# Design review: a minibinder for a DUF1415 domain-containing protein

The target was a DUF1415 domain-containing protein from Alteromonadaceae, possibly a single domain of the full protein.

Target sequence: MKLEDRVAIATREWVANVVIGYNFCPFARPVFEPDRIKYAVDHSDNVADVLETLYQGCLELRENDNIATTLVIFDNCAQNFDDYLDVLAMAERLMEQSGFSGEFQLASFHPDYQFDGEDESSPGNFTNRSPYPTLHIIREHDIEQAMRGKEDSSAIYERNMRKAESFGCEHFASILDDLRKR

Starting binder, 66 residues: MREEILRRVSGIEDEEELERAFRYYMDFVERAIASRDLSPEETEELIDLVAELLLAYIATKPRIAQ

Predicted complex (target, then binder):
Amino acid sequence: MKLEDRVAIATREWVANVVIGYNFCPFARPVFEPDRIKYAVDHSDNVADVLETLYQGCLELRENDNIATTLVIFDNCAQNFDDYLDVLAMAERLMEQSGFSGEFQLASFHPDYQFDGEDESSPGNFTNRSPYPTLHIIREHDIEQAMRGKEDSSAIYERNMRKAESFGCEHFASILDDLRKR
Amino acid sequence: MREEILRRVSGIEDEEELERAFRYYMDFVERAIASRDLSPEETEELIDLVAELLLAYIATKPRIAQ
């Protein structure tokens, strides 16, 4: 399907060129290439609408196997990282109270993402720096299937850190800046 | 106070009143959390309330609308 939304297009390009292109998530290509990622952009200026979009995204994934996974992307509220973390906490609680937490899991992405214990300038943060704030709804079953290889999720993390360090912050920042300008 | 808010939202029979109440309470809670003036316990209580408010709204809206 063609994407018309500029925010969705920028996010799709980020998945292709950064996430897949640098192998930050080795499970992304199998769902990206058959066009099974849904990009659910919410342009509203309030967090309540973003959370409702997330809730509806979970319902949709439960009932529609044609969608492998959904990215909930918001460009008009809670844009700074601290406010995003509040939204993430609210979203996690909503997942728990809705009964989704055993069925789906959230992954977090943000333009200024910073891992706990990492310096803001650490190149490794770019594994999770998306063009726009994003909540990624992932089926727990798909995570379980992916992890059956049993090879060390910590090894993936460490490899990602080394790769990000080898290219450096300016490299990834310029890619993200170009995507956001579109 | 939390139980009173949830009971009120769940009992609203008018769609416009439901929308106004929902948005008022969600905005209030979001602003309170963003103020950074709360204890960790107070923040957790408000995060719980956000989830509960949204679920009450979602459950109530179909009973009123259409």
């Amino acid at each position: 399907m063609k994407l018309e939304d500029r925010v969705a297009i920028a996010t799709r390009e980020w998945v292709a060129n950064v996430v897949i292109g640098y192998n930050f998530c080795p499970f992304a290509r199998p769902v990206f290439e058959p066009d099974r990622i849904k990009y659910a952009v919410d342009h509203s200026d309030n967090v309540a609408d973003v959370l409702e979009t997330l809730y509806q995204g979970c319902l949709e994934l439960r009932e529609n196997d044609n969608i492998a996974t959904t990215l909930v992307i918001f460009d008009n509220c809670a844009q700074n990282f601290d406010d995003y973390l509040d939204v993430l906490a609210m979203a996690e609680r909503l997942m728990e109270q809705s009964g989704f937490s055993g069925e789906f899991q959230l992954a977090s992405f943000h333009p200024d993402y910073q891992f706990d214990g990492e310096d803001e300038s650490s190149p490794g943060n770019f594994t999770n720096r998306s063009p726009y704030p994003t909540l990624h709804i992932i089926r727990e079953h798909d995570i379980e299937q992916a992890m059956r290889g049993k090879e060390d999720s910590s090894a993936i993390y460490e490899r990602n850190m080394r790769k990000a360090e080898s290219f450096g912050c300016e490299h990834f920042a310029s890619i993200l800046d170009d995507l956001r300008k579109r | 106070m939390r139980e009173e808010i949830l009971r009120r939202v769940s009992g609203i029979e008018d769609e416009e009143e439901l929308e106004r109440a929902f948005r008022y309470y969600m905005d209030f809670v979001e602003r309170a959390i963003a103020s950074r003036d709360l204890s960790p316990e107070e923040t957790e209580e408000l995060i719980d309330l956000v989830a509960e408010l949204l679920l009450a709204y979602i459950a109530t809206k179909p009973r009123i609308a259409q």

The site was mostly helical and spanned two stretches of the target, D45 to Y55 and D82 to S98. It combined nonpolar and aromatic side chains (V47, A48, L51, Y55, A89, M90, L94) with charged ones, including D49, E52, D83, D86 and R93. The starting binder met it with helix 2, helix 3 and the loop between them.

All structures and binding outcomes here were computed, not measured. Each variant applied one or more swaps to the best binder so far, called the reference.

## 1. A51V

A51V in the binder was expected to leave affinity about the same. On helix 3, alanine lay against target R93, L94 and Q97, and the slightly larger valine kept those neighbors. Elsewhere, binder E30 gained a hydrogen bond to the backbone of target A48, while binder D48 lost its packing against target R93. The starting design remained the reference.

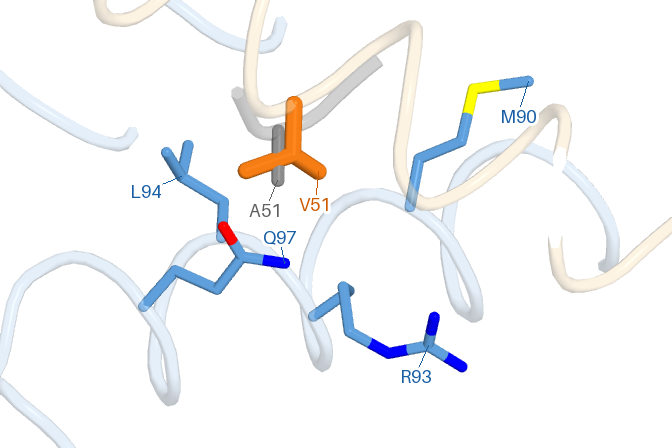
A51V beside target M90, R93, L94 and Q97, with the old side chain in gray, the new one in orange and target residues in blue. Only one of the repeated predictions is pictured each time, with dashes for its possible hydrogen bonds; the text counts only contacts that most of the models share.

## 2. I47K

Once I47K was made, the predicted interaction was severely undermined. The helix 3 isoleucine had rested on target A89 and R93. Lysine lay against target D86, A89 and M90 instead, forming a salt bridge with D86. That bridge probably could not repay the cost of placing a charge against partly nonpolar surface and losing the R93 contact. The swap was dropped.

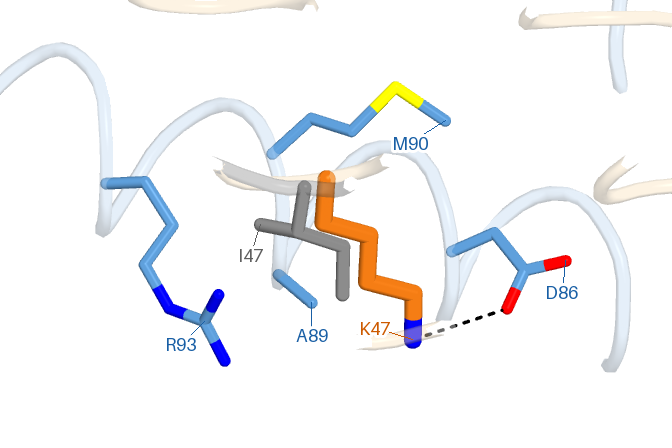
I47K with target D86, A89, M90 and R93.

## 3. F22Y/L54F

Incorporating F22Y/L54F boosted predicted affinity. On helix 2, tyrosine sat against target A48 as phenylalanine had. On helix 3, F54 kept leucine's contacts with target L51, E52 and L94 and also reached target Y55, which binder L55 and I58 stopped covering. The broader ring plausibly filled this largely hydrophobic patch better, although neither swap was tested alone. This variant became the reference.

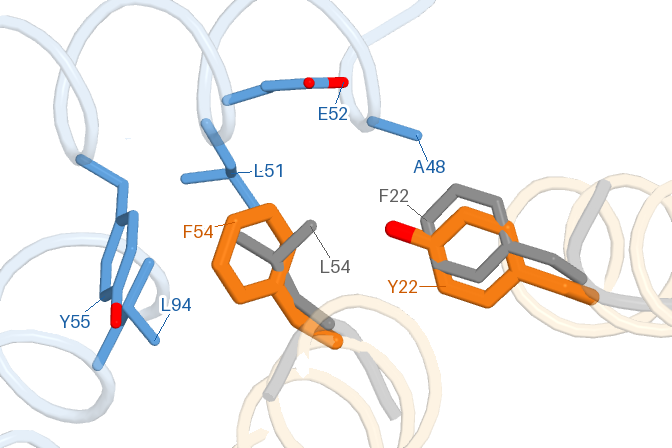
L54F and F22Y with target A48, L51, E52, Y55 and L94.

## 4. A34G/A51Y/I58M

A34G/A51Y/I58M greatly weakened modelled binding, and no reliable bound arrangement emerged. In the reference, binder A34 only grazed target D83 and D86, and binder I58 only grazed target E52, Y55 and Q56. Binder A51, however, sat directly against target R93, L94 and Q97. Tyrosine may have been too bulky there, and glycine may have loosened helix 2, but the effects could not be separated. None of the swaps was kept.

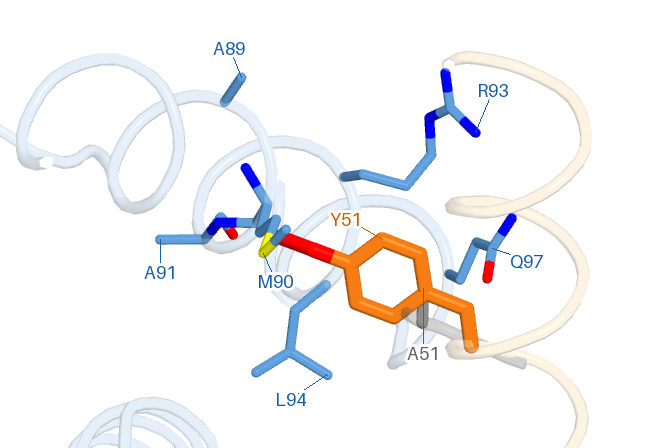
A51Y with target A89, M90, A91, R93, L94 and Q97.

## 5. A34K/I47Y/A51V

The computed verdict on A34K/I47Y/A51V was improved binding. Y47 kept isoleucine's contacts with target A89 and R93, extended over target M90 and D86, and hydrogen-bonded to D86. Tyrosine seemed suited to this mixed surface, offering a ring for the nonpolar part and an uncharged hydroxyl for the carboxylate.

Binder K34 settled against target D83, which alanine had hardly reached, and binder V51 added target M90 to its neighbors. Since A51V alone had been neutral in the starting design, the gain probably came from the other swaps or from the combination. All three entered the reference.

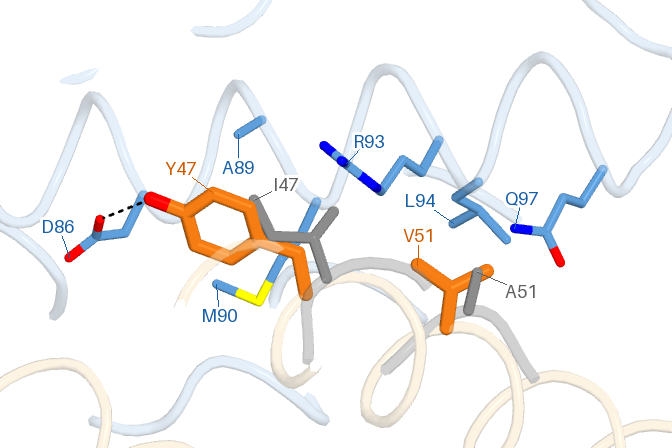
I47Y and A51V with target D86, A89, M90, R93, L94 and Q97.

## 6. M26I

When M26I was put into the binder, predicted affinity fell. Methionine had reached from helix 2 onto target A48, which isoleucine only brushed. Binder E30 also lost its hydrogen bond to the backbone of target V47. The shorter, branched side chain apparently lacked the reach to seat this part of the helix. The reference kept M26.

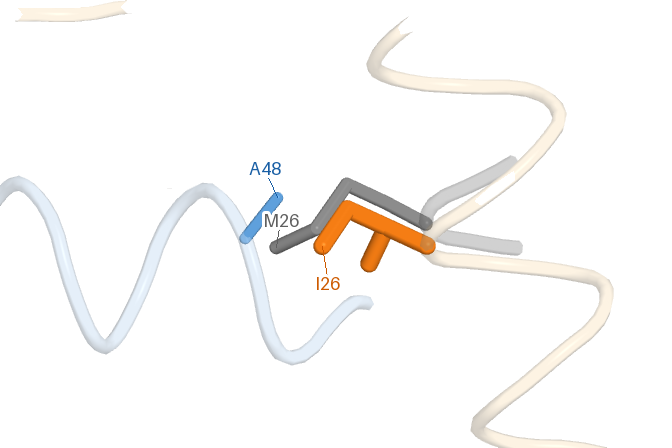
M26I with target A48.

## 7. R23H/E52L

R23H/E52L in the binder was expected to lower affinity. R23, on helix 2, had formed a salt bridge with target D49, whereas the shorter, mostly neutral histidine made no lasting contact. Binder E52, on helix 3, had only skimmed target Q97, and leucine lost even that. The missing salt bridge was the likelier cause, though it was not isolated. Both swaps were dropped.

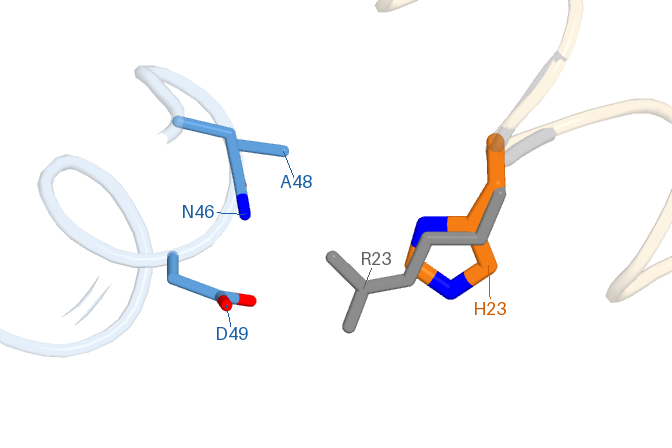
R23H with target N46, A48 and D49.

## 8. Y47E

Once Y47E was made, the modelled interaction was weakened. Glutamate still touched target M90 and gained a salt bridge with target R93. However, it gave up tyrosine's hydrogen bond and broad packing, and it put a negative charge near target D86. Together with I47K, this suggested that a spot flanked by opposite charges and lined with nonpolar residues suited neither charge. Y47 stayed.

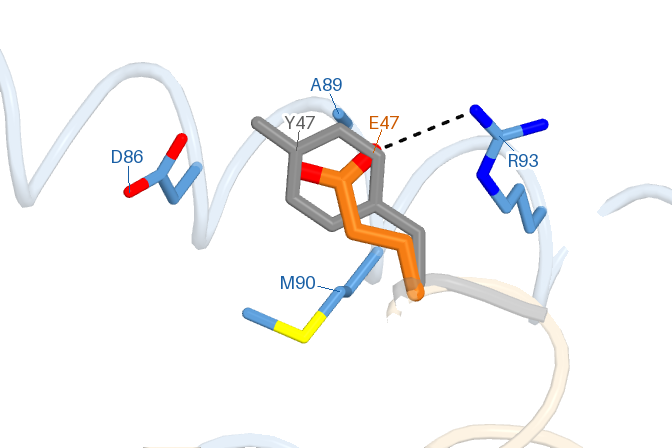
Y47E with target D86, A89, M90 and R93.

## 9. I33L/K34Q/E52D

Incorporating I33L/K34Q/E52D did not appreciably alter predicted affinity. At position 33 on helix 2, leucine leaned on target M90 where isoleucine had leaned on target D86. Binder Q34 retained little of lysine's contact with target D83, and binder D52 stayed at the fringe of target Q97. Unless the effects cancelled, the charge on K34 mattered little. The reference was unchanged.

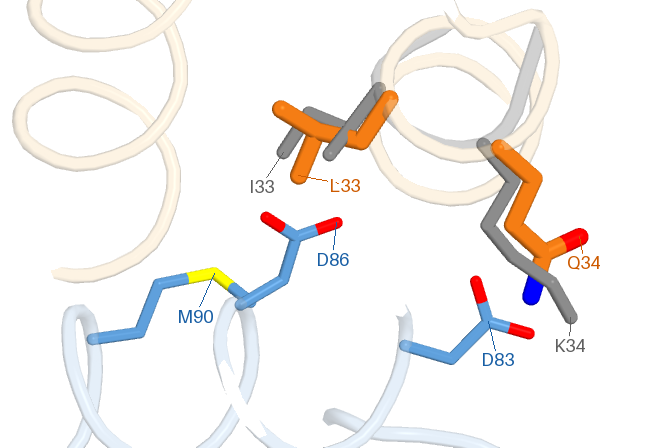
I33L and K34Q with target D83, D86 and M90.

## 10. Y22M/Y47L/F54L

Y22M/Y47L/F54L sharply weakened computed binding, and the binder could not be placed on the target with confidence. The swaps removed the rings that had covered target A48, the surface around target D86 and M90, and the patch around target L51 and Y55. Lost packing and the loss of Y47's hydrogen bond were plausible causes, but no single swap could be blamed. The reference kept all three aromatics.

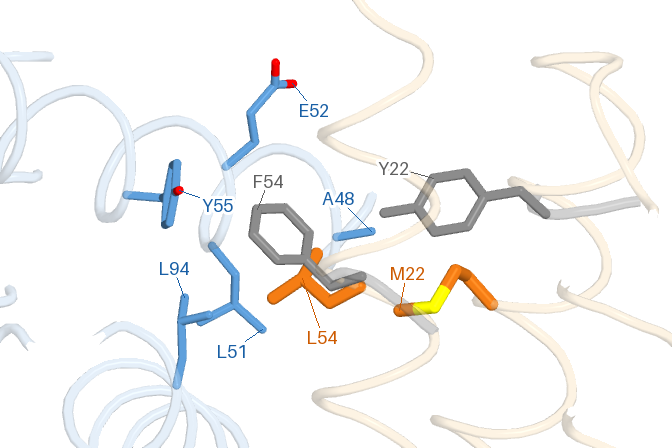
F54L and Y22M with target A48, L51, E52, Y55 and L94.

## 11. R36K

For R36K, the predicted verdict was steady binding. From the binder's loop, lysine formed the same salt bridges with target D83 and D86 as arginine. This acidic pair appeared to accept either long, positive side chain. The reference retained R36.

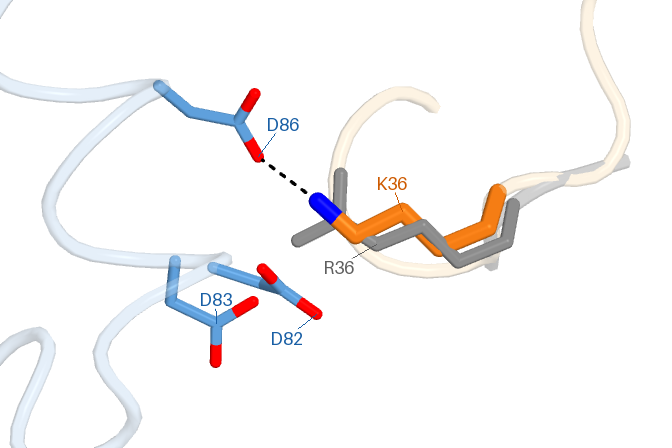
R36K with target D82, D83 and D86.

## 12. Y47L/V51N

When Y47L/V51N was put into the binder, predicted affinity fell steeply, leaving no trustworthy model of the complex. Leucine could not reproduce tyrosine's hydrogen bond to target D86, and asparagine put a polar amide where valine had met target M90 and L94. Both variants containing Y47L fared badly, but each included other swaps, so its share remained uncertain. The variant was set aside.

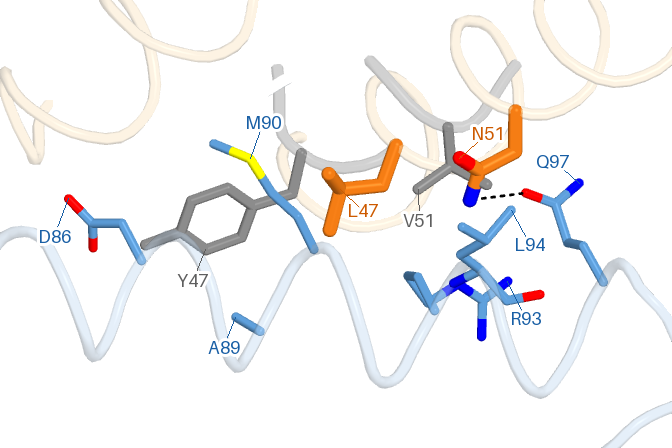
V51N and Y47L with target D86, A89, M90, R93, L94 and Q97.

## 13. I33L/I64H

I33L/I64H in the binder was expected to leave affinity essentially intact. Leucine again moved the contact at position 33 from target D86 to target M90. Near the end of helix 3, binder I64 had only a glancing contact with target Q56, and histidine held none. Position 33 thus seemed to accept either aliphatic side chain. Neither swap was carried forward.

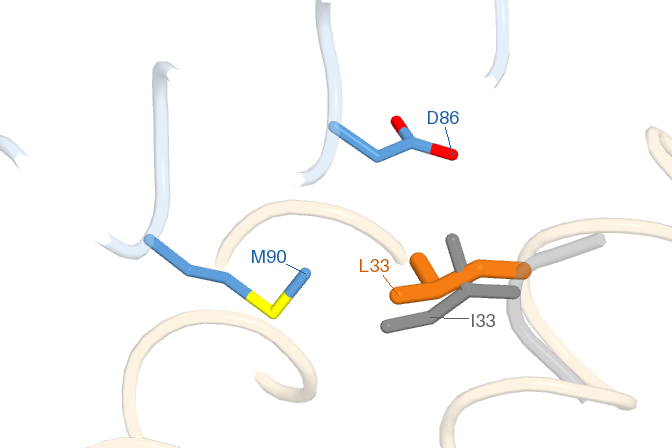
I33L with target D86 and M90.

## 14. P62E

Once P62E was made, the predicted interaction was strengthened. Neither residue made sustained contact with the target, so the contacts did not explain the gain. Proline lacks the backbone NH used in helical hydrogen bonds, and replacing it may have steadied the end of helix 3. This variant became the reference.

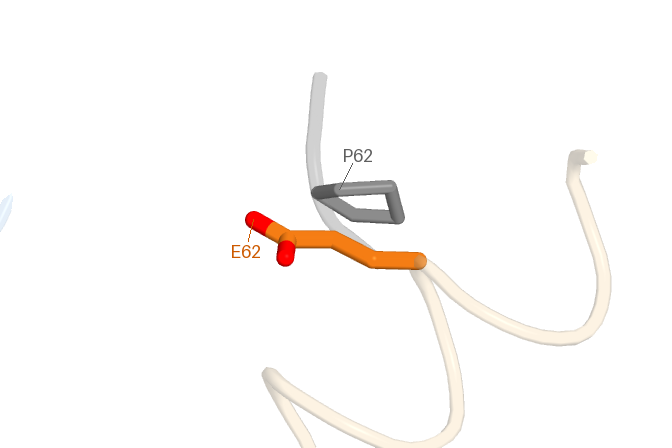
P62E, with no target residue near enough to be drawn.

## 15. G11S/P40K

Incorporating G11S/P40K left computed affinity about the same. Binder position 11 on helix 1 and position 40 on helix 3 had no persistent target contact before or after. Removing a proline was apparently not a general benefit, perhaps because P40 lay near the start of its helix, where proline is well tolerated. The reference stood.

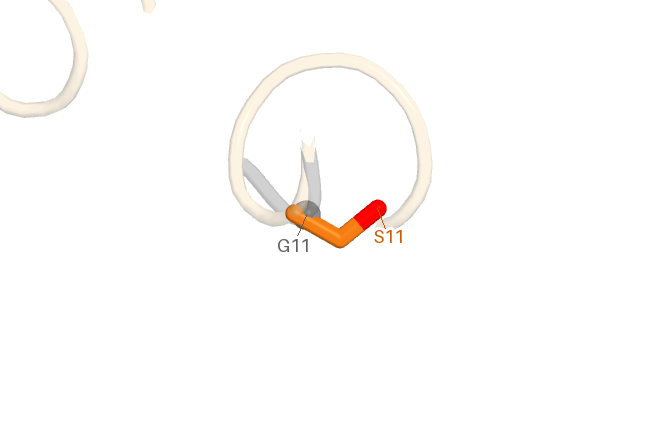
G11S, with no target residue near enough to be drawn.

## The final design and what the target wants

The best design was variant 14, which carried F22Y/A34K/I47Y/A51V/L54F/P62E relative to the start. It was predicted to bind far better than the starting binder, with a confidently modelled interface.

Final sequence: MREEILRRVSGIEDEEELERAYRYYMDFVERAIKSRDLSPEETEELYDLVVELFLAYIATKERIAQ

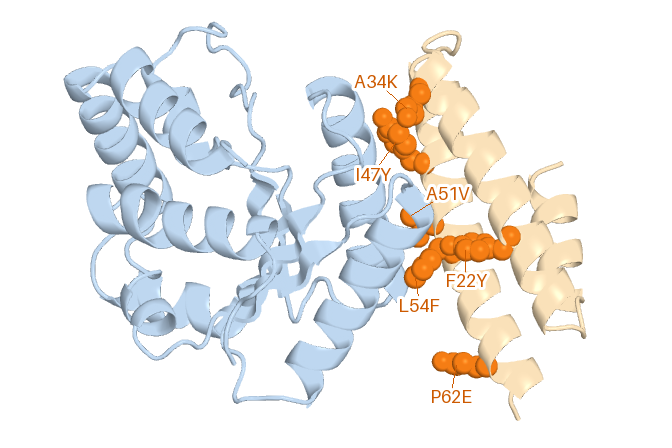
The final complex, with the target in pale blue, the binder in pale orange and side chains that differ from the start as orange spheres.

The predictions favored a largely hydrophobic face on binder helix 3. Tyrosine at 47 covered target A89, M90 and R93 while hydrogen-bonding to target D86. A small nonpolar residue, alanine or valine, suited 51, and phenylalanine at 54 spanned target L51, Y55 and L94. Binder V50 and L55 completed this face, and binder E44 and D48 paired with target R93, though these four were never varied.

On helix 2 and the loop, the favored designs had an aromatic at 22 and methionine at 26 over target A48, arginine at 23 for target D49, and arginine or lysine at 36 for target D83 and D86. Binder E30, also never varied, hydrogen-bonded to the backbone of target V47. Binder positions 33 and 34 tolerated some change, and away from the interface glutamate was preferred to proline at 62.

The predictions argued against either charge at binder position 47, even with a salt bridge available, and against isoleucine at 26. Less certainly, because the swaps came in groups, they disfavored a bulky or polar residue at 51, the loss of R23, and removal of the interface aromatics.